# A minibinder against a DUF4224 domain-containing protein

The target is a DUF4224 domain-containing protein from Comamonas.

Target sequence: MSTFLTPDEIRELTGIARGKAGKTREMLQAAALRTMKIPFYLNAVGRPIVTRHSIEGQAIPEVSTATWEPAFSHG

Starting binder: QSSYRSATRIVLDKNGNPVTLHIEEEDGDVELNAYDKDGKFLFEIEVPGSKAAARELVRELKEDLKDPEERAYLGPADVGVLASALALADAFLQ

Modelled complex:
Amino acid sequence: MSTFLTPDEIRELTGIARGKAGKTREMLQAAALRTMKIPFYLNAVGRPIVTRHSIEGQAIPEVSTATWEPAFSHG
Amino acid sequence: QSSYRSATRIVLDKNGNPVTLHIEEEDGDVELNAYDKDGKFLFEIEVPGSKAAARELVRELKEDLKDPEERAYLGPADVGVLASALALADAFLQ
Repeated sequence: MSTFLTPDEIRELTGIARGKAGKTREMLQAAALRTMKIPFYLNAVGRPIVTRHSIEGQAIPEVSTATWEPAFSHG
Repeated sequence: QSSYRSATRIVLDKNGNPVTLHIEEEDGDVELNAYDKDGKFLFEIEVPGSKAAARELVRELKEDLKDPEERAYLGPADVGVLASALALADAFLQ
């Protein structure tokens, strides 16, 4: 029901499950979100917060260049 | 030809303490940072490369701030301060 991704979903989205020396898991996750061009809110404890709408809108135009899709579908 | 803008606002939290809000945009990348009266980091909004996605994030956060259950996911930020930051971002991203 939440509009925000759960921590588990952020782990799956970014591929970051743990921190490394000098960088917390959350810092690495935020860096990955930036690389993926996904907007986020970083709260005071360093946790990145992402809305589901941001990743739905991020399903951007992988406009298939080769649209041999059924053109007769008018939609 | 590069695009750069910034703005700074000072708002009061629920205890009357000043919070500094700084927002800037450079070549489509948007960043808002908030610091308390002692200069300590409070929160950040970062949107690389997409103003449209930034507007949607800001809009959704503004709506969720009014719902106590959703508000809890945003963490410990002062509600009024966060609301002010989102209004600043919304105006800035016009």

All structures and binding effects described here are computed estimates that would need confirmation by experiment.

## Around the target's F4 and Y41

The first step is Y73K, in binder helix 2. The starting design cannot be placed reliably on the target, so the tyrosine has no contacts to describe. The predicted effect is strongly favorable for binding, and the edit is kept. K73 hydrogen-bonds to target S2 and rests against target F4. The gain may owe more to removing an ill-fitting aromatic ring than to anything specific to lysine.

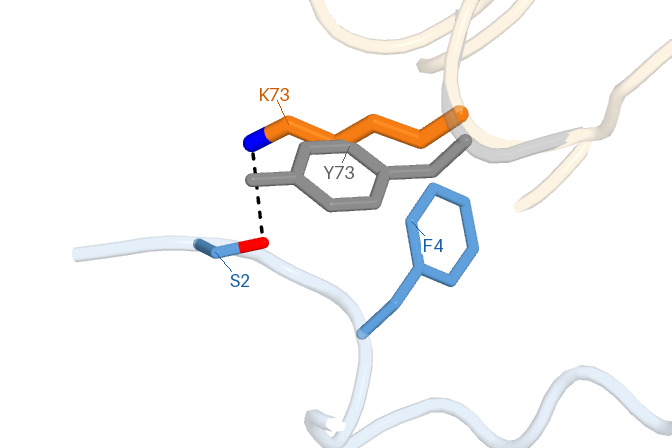
Y73K beside target S2 and F4, with the old side chain in gray, the new one in orange and target residues in blue. Dashes in these pictures mark polar contacts in a single prediction; the discussion ignores those that don't recur across predictions.

Next, A77V enlarges a binder loop residue that grazes target Y41. Modelled binding holds roughly steady, and alanine stays. Valine makes the same marginal contact, and a new hydrogen bond from binder E70 to target S2 brings no evident benefit.

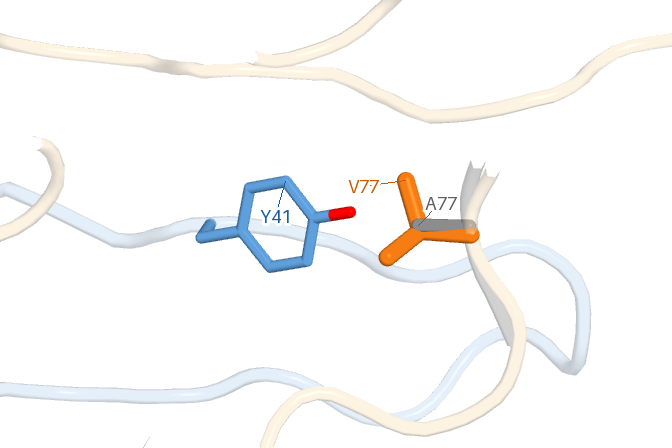
A77V near target Y41.

In binder strand 4, I45W replaces an isoleucine in light contact with target F40 and Y41. Versus the best design so far, the variant is predicted to bind far worse, and it is set aside. It has no dependable placement on the target. The indole is probably too large for the space that isoleucine occupies.

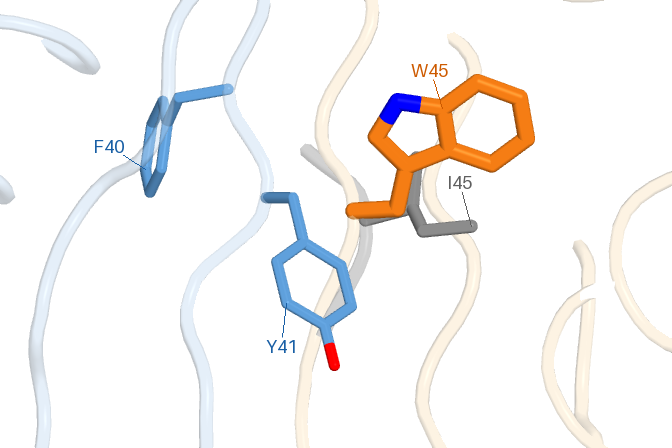
I45W with target F40 and Y41.

## Binder helices and the loop at Y41

E70Y, in binder helix 2, replaces a glutamate that hydrogen-bonds to the backbone of target T3. Carrying it, the binder is expected to bind far worse than the best design so far, so E70 remains. The arrangement of the complex becomes uncertain. A flexible carboxylate plausibly suits the polar groups at the target's N-terminus better than a rigid ring does.

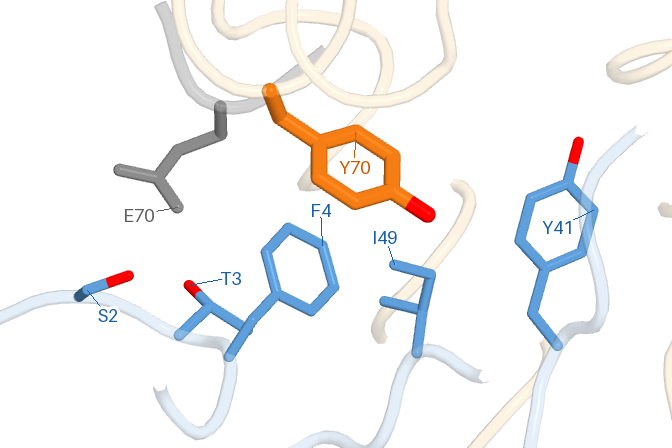
E70Y laid onto the earlier design's pose, with target S2, T3, F4, Y41 and I49.

L57K changes a leucine in binder helix 1 that lies against target P39 and F40. Introducing it sharply decreases the computed affinity, and leucine is retained. No well-defined complex emerges. The likely cost is that of drawing a charged group out of water and onto a nonpolar patch.

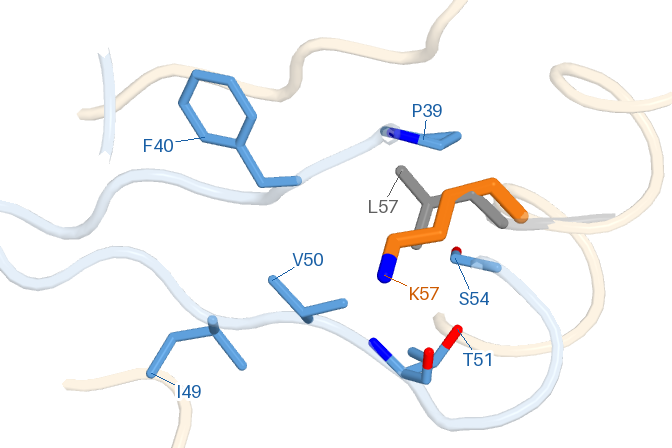
L57K superimposed on the earlier design's pose, with target P39, F40, I49, V50, T51 and S54.

A77L returns to the binder loop alanine at the fringe of target Y41. The predicted result is near parity with the best design so far, and the edit is not kept. Leucine only brushes Y41, although binder L74 gains contact with target I49. Position 77 seems too peripheral for added hydrophobic bulk to matter.

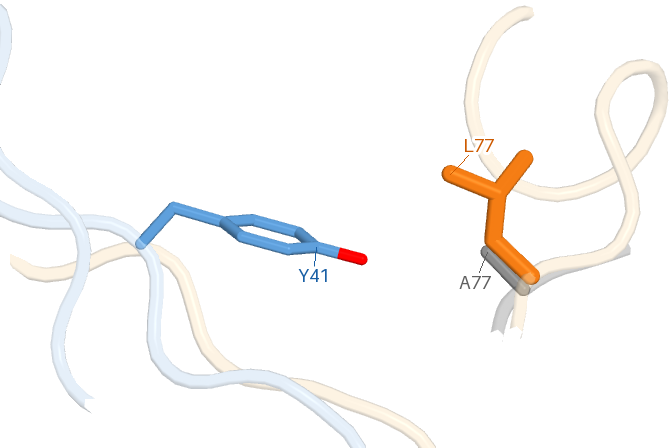
A77L near target Y41.

## Strand 4 and its flanking loops

L42I alters a binder strand 4 residue whose backbone hydrogen-bonds to that of target A44. The computed effect is about neutral, and leucine stays. Isoleucine only skims target N43 and A44, while binder F43 gains contact with N43. The salt bridge from binder D29 to target K37 disappears, as do the hydrogen bond from binder E56 to target H53 and the contact of binder L57 with target F40. These losses do not explain the even result.

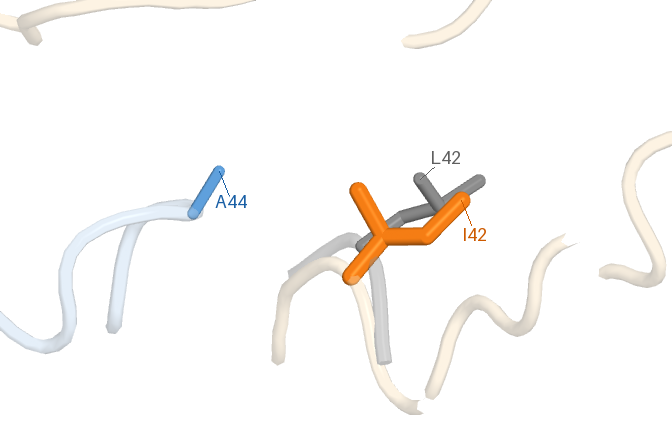
L42I beside target A44.

P48G removes a binder loop proline that sits against target K37 and I38. Binding holds about level in the model, and proline is retained. Glycine makes faint contact with target K37 and P39, and binder V47 leaves P39. New packing may compensate: binder A53, L61 and L74 now meet target P39, Y41 and I49, respectively.

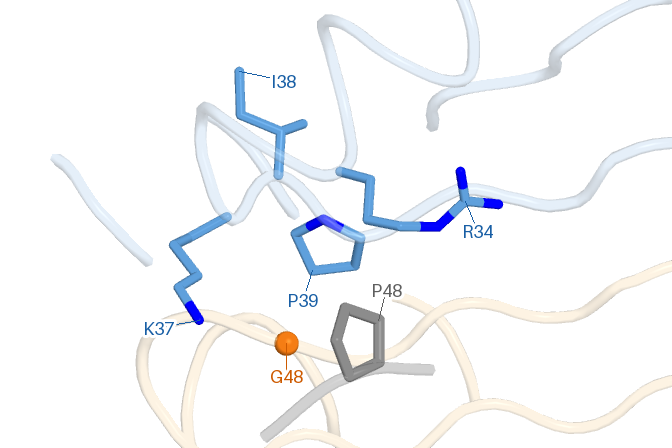
P48G with target R34, K37, I38 and P39.

The next step combines F41N, at a binder loop residue resting on target L42, with L57D, at the helix 1 leucine covering target P39 and F40. Versus the best design so far, the pair is predicted to bind far worse and is dropped. The variant cannot be positioned with confidence. The edits are not separated here, but the result with L57K makes a charge at position 57 the likelier cause.

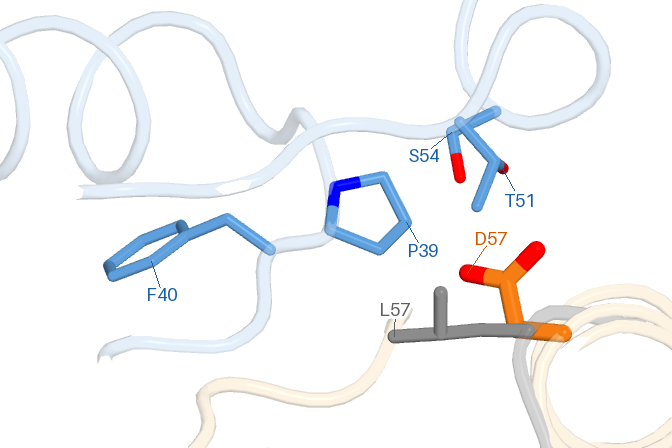
L57D laid onto the earlier design's pose, with target P39, F40, T51 and S54.

## Binder helices 2 and 3

E70L puts an aliphatic side chain in place of the helix 2 glutamate bonded to the backbone of target T3. With it, the binder is expected to bind far worse than the best design so far, and the edit is discarded. There is no reliable bound structure. Since leucine fares like tyrosine, the trouble probably lies in exchanging a carboxylate for a hydrophobic group, whether aromatic or not.

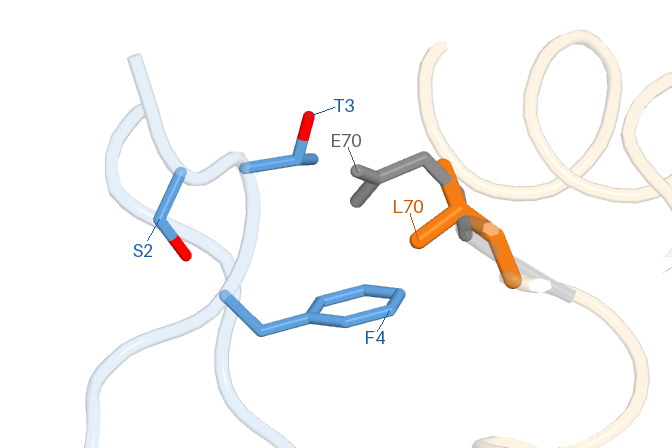
E70L with target S2, T3 and F4.

S84K adds a charge in binder helix 3, where serine has no lasting contact with the target. Introducing it leaves predicted affinity essentially unchanged, and serine stays. Binder E44 gains packing against target L42, but the lysine itself finds no steady partner, presumably because it lies outside the interface.

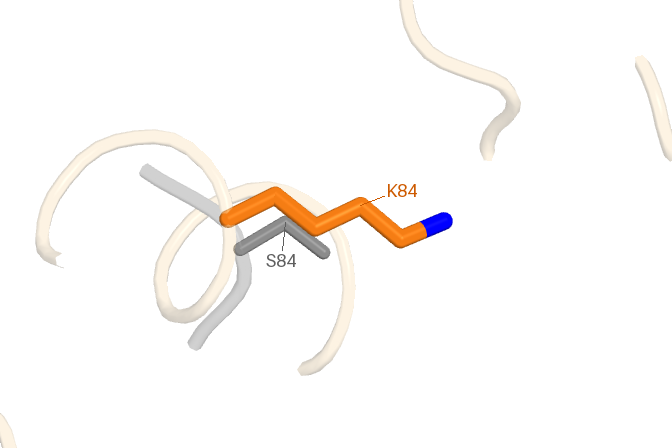
S84K, with no target residue close enough to be drawn.

## The paired strands and the N-terminal patch

E44R reverses a charge in binder strand 4. The glutamate forms a salt bridge with target R34, and its backbone hydrogen-bonds to that of target L42. The computed result is a gain in binding over the best design so far, and the edit is carried forward.

R44 keeps the backbone bond and lays its side chain against target L42, while binder L61 reaches target F4. Against this, R44 sits near the like charge of R34, binder D29 loses its salt bridge to target K37, and binder L57 parts from target F40. Arginine has a long hydrocarbon stem, and the added packing may outweigh these costs.

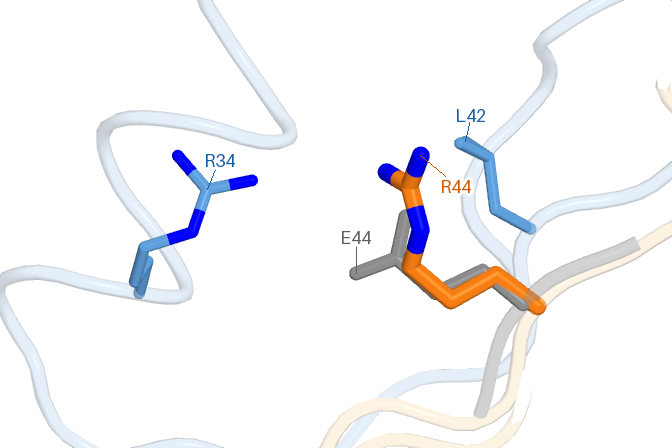
E44R with target R34 and L42.

F43V and E70F come together. Binder F43, in strand 4, leans on target Y41, and binder E70, in helix 2, bonds to the backbone of target T3. The predicted effect is strongly unfavorable, and neither edit is kept. The binder's position becomes uncertain. E70F could suffice, given the other hydrophobic replacements there, though shrinking the side chain beside Y41 may also contribute.

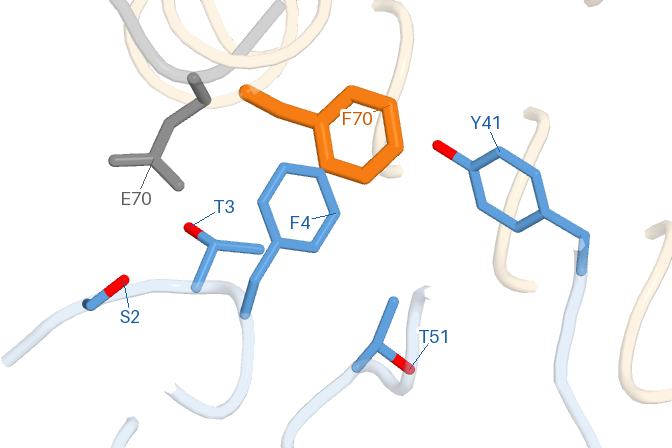
E70F with target S2, T3, F4, Y41 and T51.

D64A trims an aspartate in binder helix 1 that lies against target F4. Modelled binding rises, and this becomes the best design so far. Alanine keeps the F4 contact, binder L57 regains target F40, and binder L61 meets target Y41. A methyl group is probably a better neighbor for a phenyl ring than a carboxylate is, and alanine's preference for helices may also help.

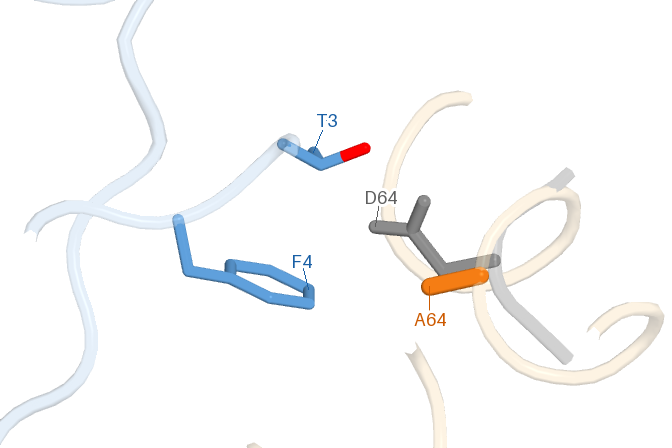
D64A with target T3 and F4.

## Around the target's L42, R34 and H53

F41T and E56S shorten two binder side chains: the loop phenylalanine on target L42 and a helix 1 glutamate resting against target H53. Versus the best design so far, the pair is predicted to bind about equally well, and it is not adopted. T41 has no persistent contact, and S56 only grazes H53.

Binder L42 and E70 lose their hydrogen bonds to the backbones of target A44 and T3, and binder E46 no longer packs against target R34. In possible compensation, binder F43, I45 and E60 settle against target N43, Y41 and T3, respectively.

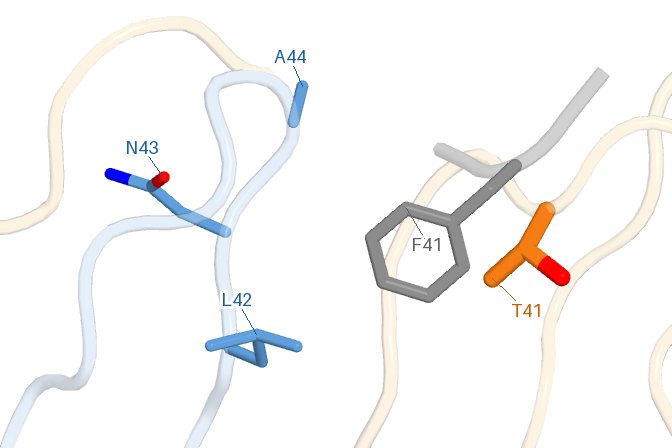
F41T with target L42, N43 and A44.

E46D and V47S change neighbors in binder strand 4. E46 lies against target R34 and F40, with a salt bridge to the former and a backbone hydrogen bond to the latter, while V47 rests on target P39. Carrying both edits, the binder is expected to bind better than the best design so far, and both are kept.

D46 preserves the glutamate's interactions, S47 scarcely reaches P39, and binder R44 is no longer close to target R34. Relief of that repulsion is a plausible reason, although neither edit can be credited alone.

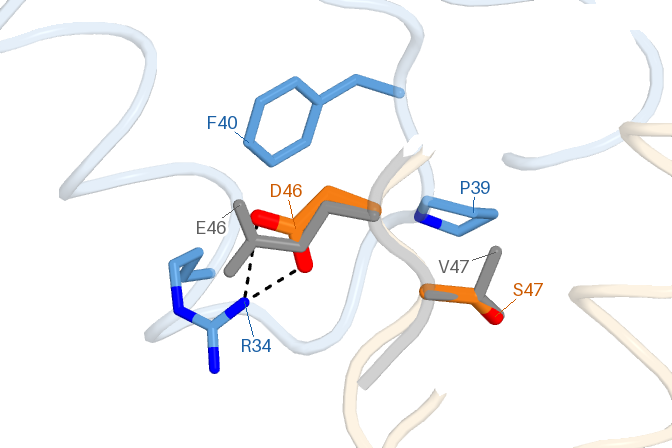
E46D and V47S with target R34, P39 and F40.

## From the target's T51 to its N-terminus

E60Y replaces a glutamate in binder helix 1 that hydrogen-bonds to target T51 and lies against T51 and H53. Introducing it leaves computed affinity about the same, so glutamate stays. Tyrosine spreads across target T3, T51 and H53 without the hydrogen bond, and binder E70 loses its bond to the T3 backbone. Broader packing may balance the lost polar contacts.

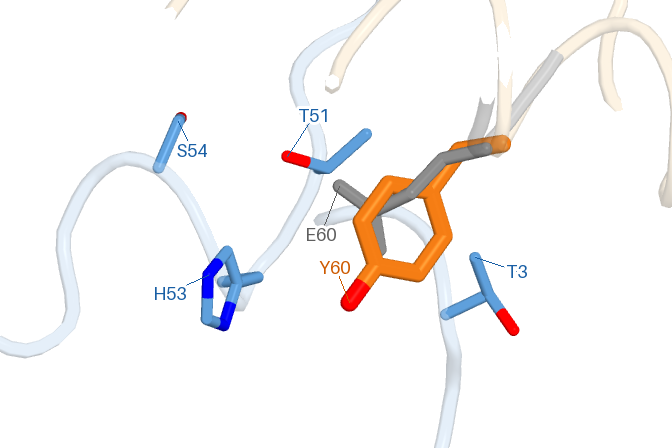
E60Y with target T3, T51, H53 and S54.

K73A shortens the binder helix 2 lysine that hydrogen-bonds to target S2 and touches S2 and F4. The predicted result is approximate parity with the best design so far, and lysine is retained. Alanine still meets F4, though binder L61 loses that ring and binder E70 loses its bond to the backbone of target T3. Lysine's bond to S2 thus appears dispensable, suggesting that Y73K helps mainly by removing tyrosine.

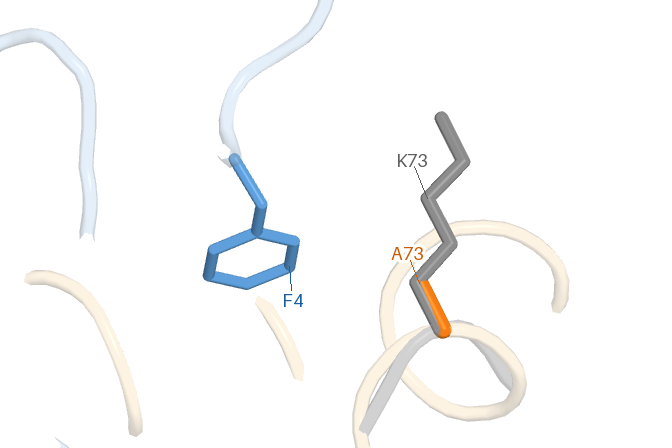
K73A beside target F4, with the old binder laid onto the new pose.

## The whole interface

The best design overall carries E44R, E46D, V47S, D64A and Y73K. It is predicted to bind far better than the starting design, and its interface is modelled with confidence.

Final binder: QSSYRSATRIVLDKNGNPVTLHIEEEDGDVELNAYDKDGKFLFRIDSPGSKAAARELVRELKEALKDPEERAKLGPADVGVLASALALADAFLQ

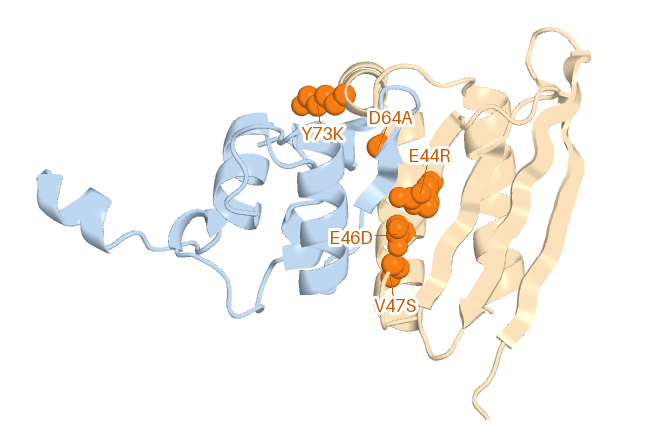
The final complex, with the target in pale blue, the binder in pale orange and side chains that differ from the start as orange spheres.

The predictions favor a binder strand that pairs with the target, with the backbones of binder positions 42, 44 and 46 bonded to target A44, L42 and F40. Arginine is preferred to glutamate at 44, and D46 with S47 to E46 with V47. The acidic binder residues E31 and D46 form salt bridges with target R34.

Beside this strand, the favored surface is nonpolar. Binder L57 covers target P39 and F40, and binder F43, L61, A64, L74 and L82 gather around target F4 and Y41. Polar residues complete the site: binder E70 bonds to target S2 and T3, and the more replaceable E56 and E60 to target H53 and T51. Glutamate is strongly preferred at 70, even though its bond to the T3 backbone can lapse without evident cost. The edits tried at binder positions 42, 48, 77 and 84 make little difference.

The predictions argue against a charge at binder position 57, a hydrophobic or aromatic residue at 70, tryptophan at 45 and tyrosine at 73, and they favor alanine over aspartate at 64, where the binder meets the ring of target F4.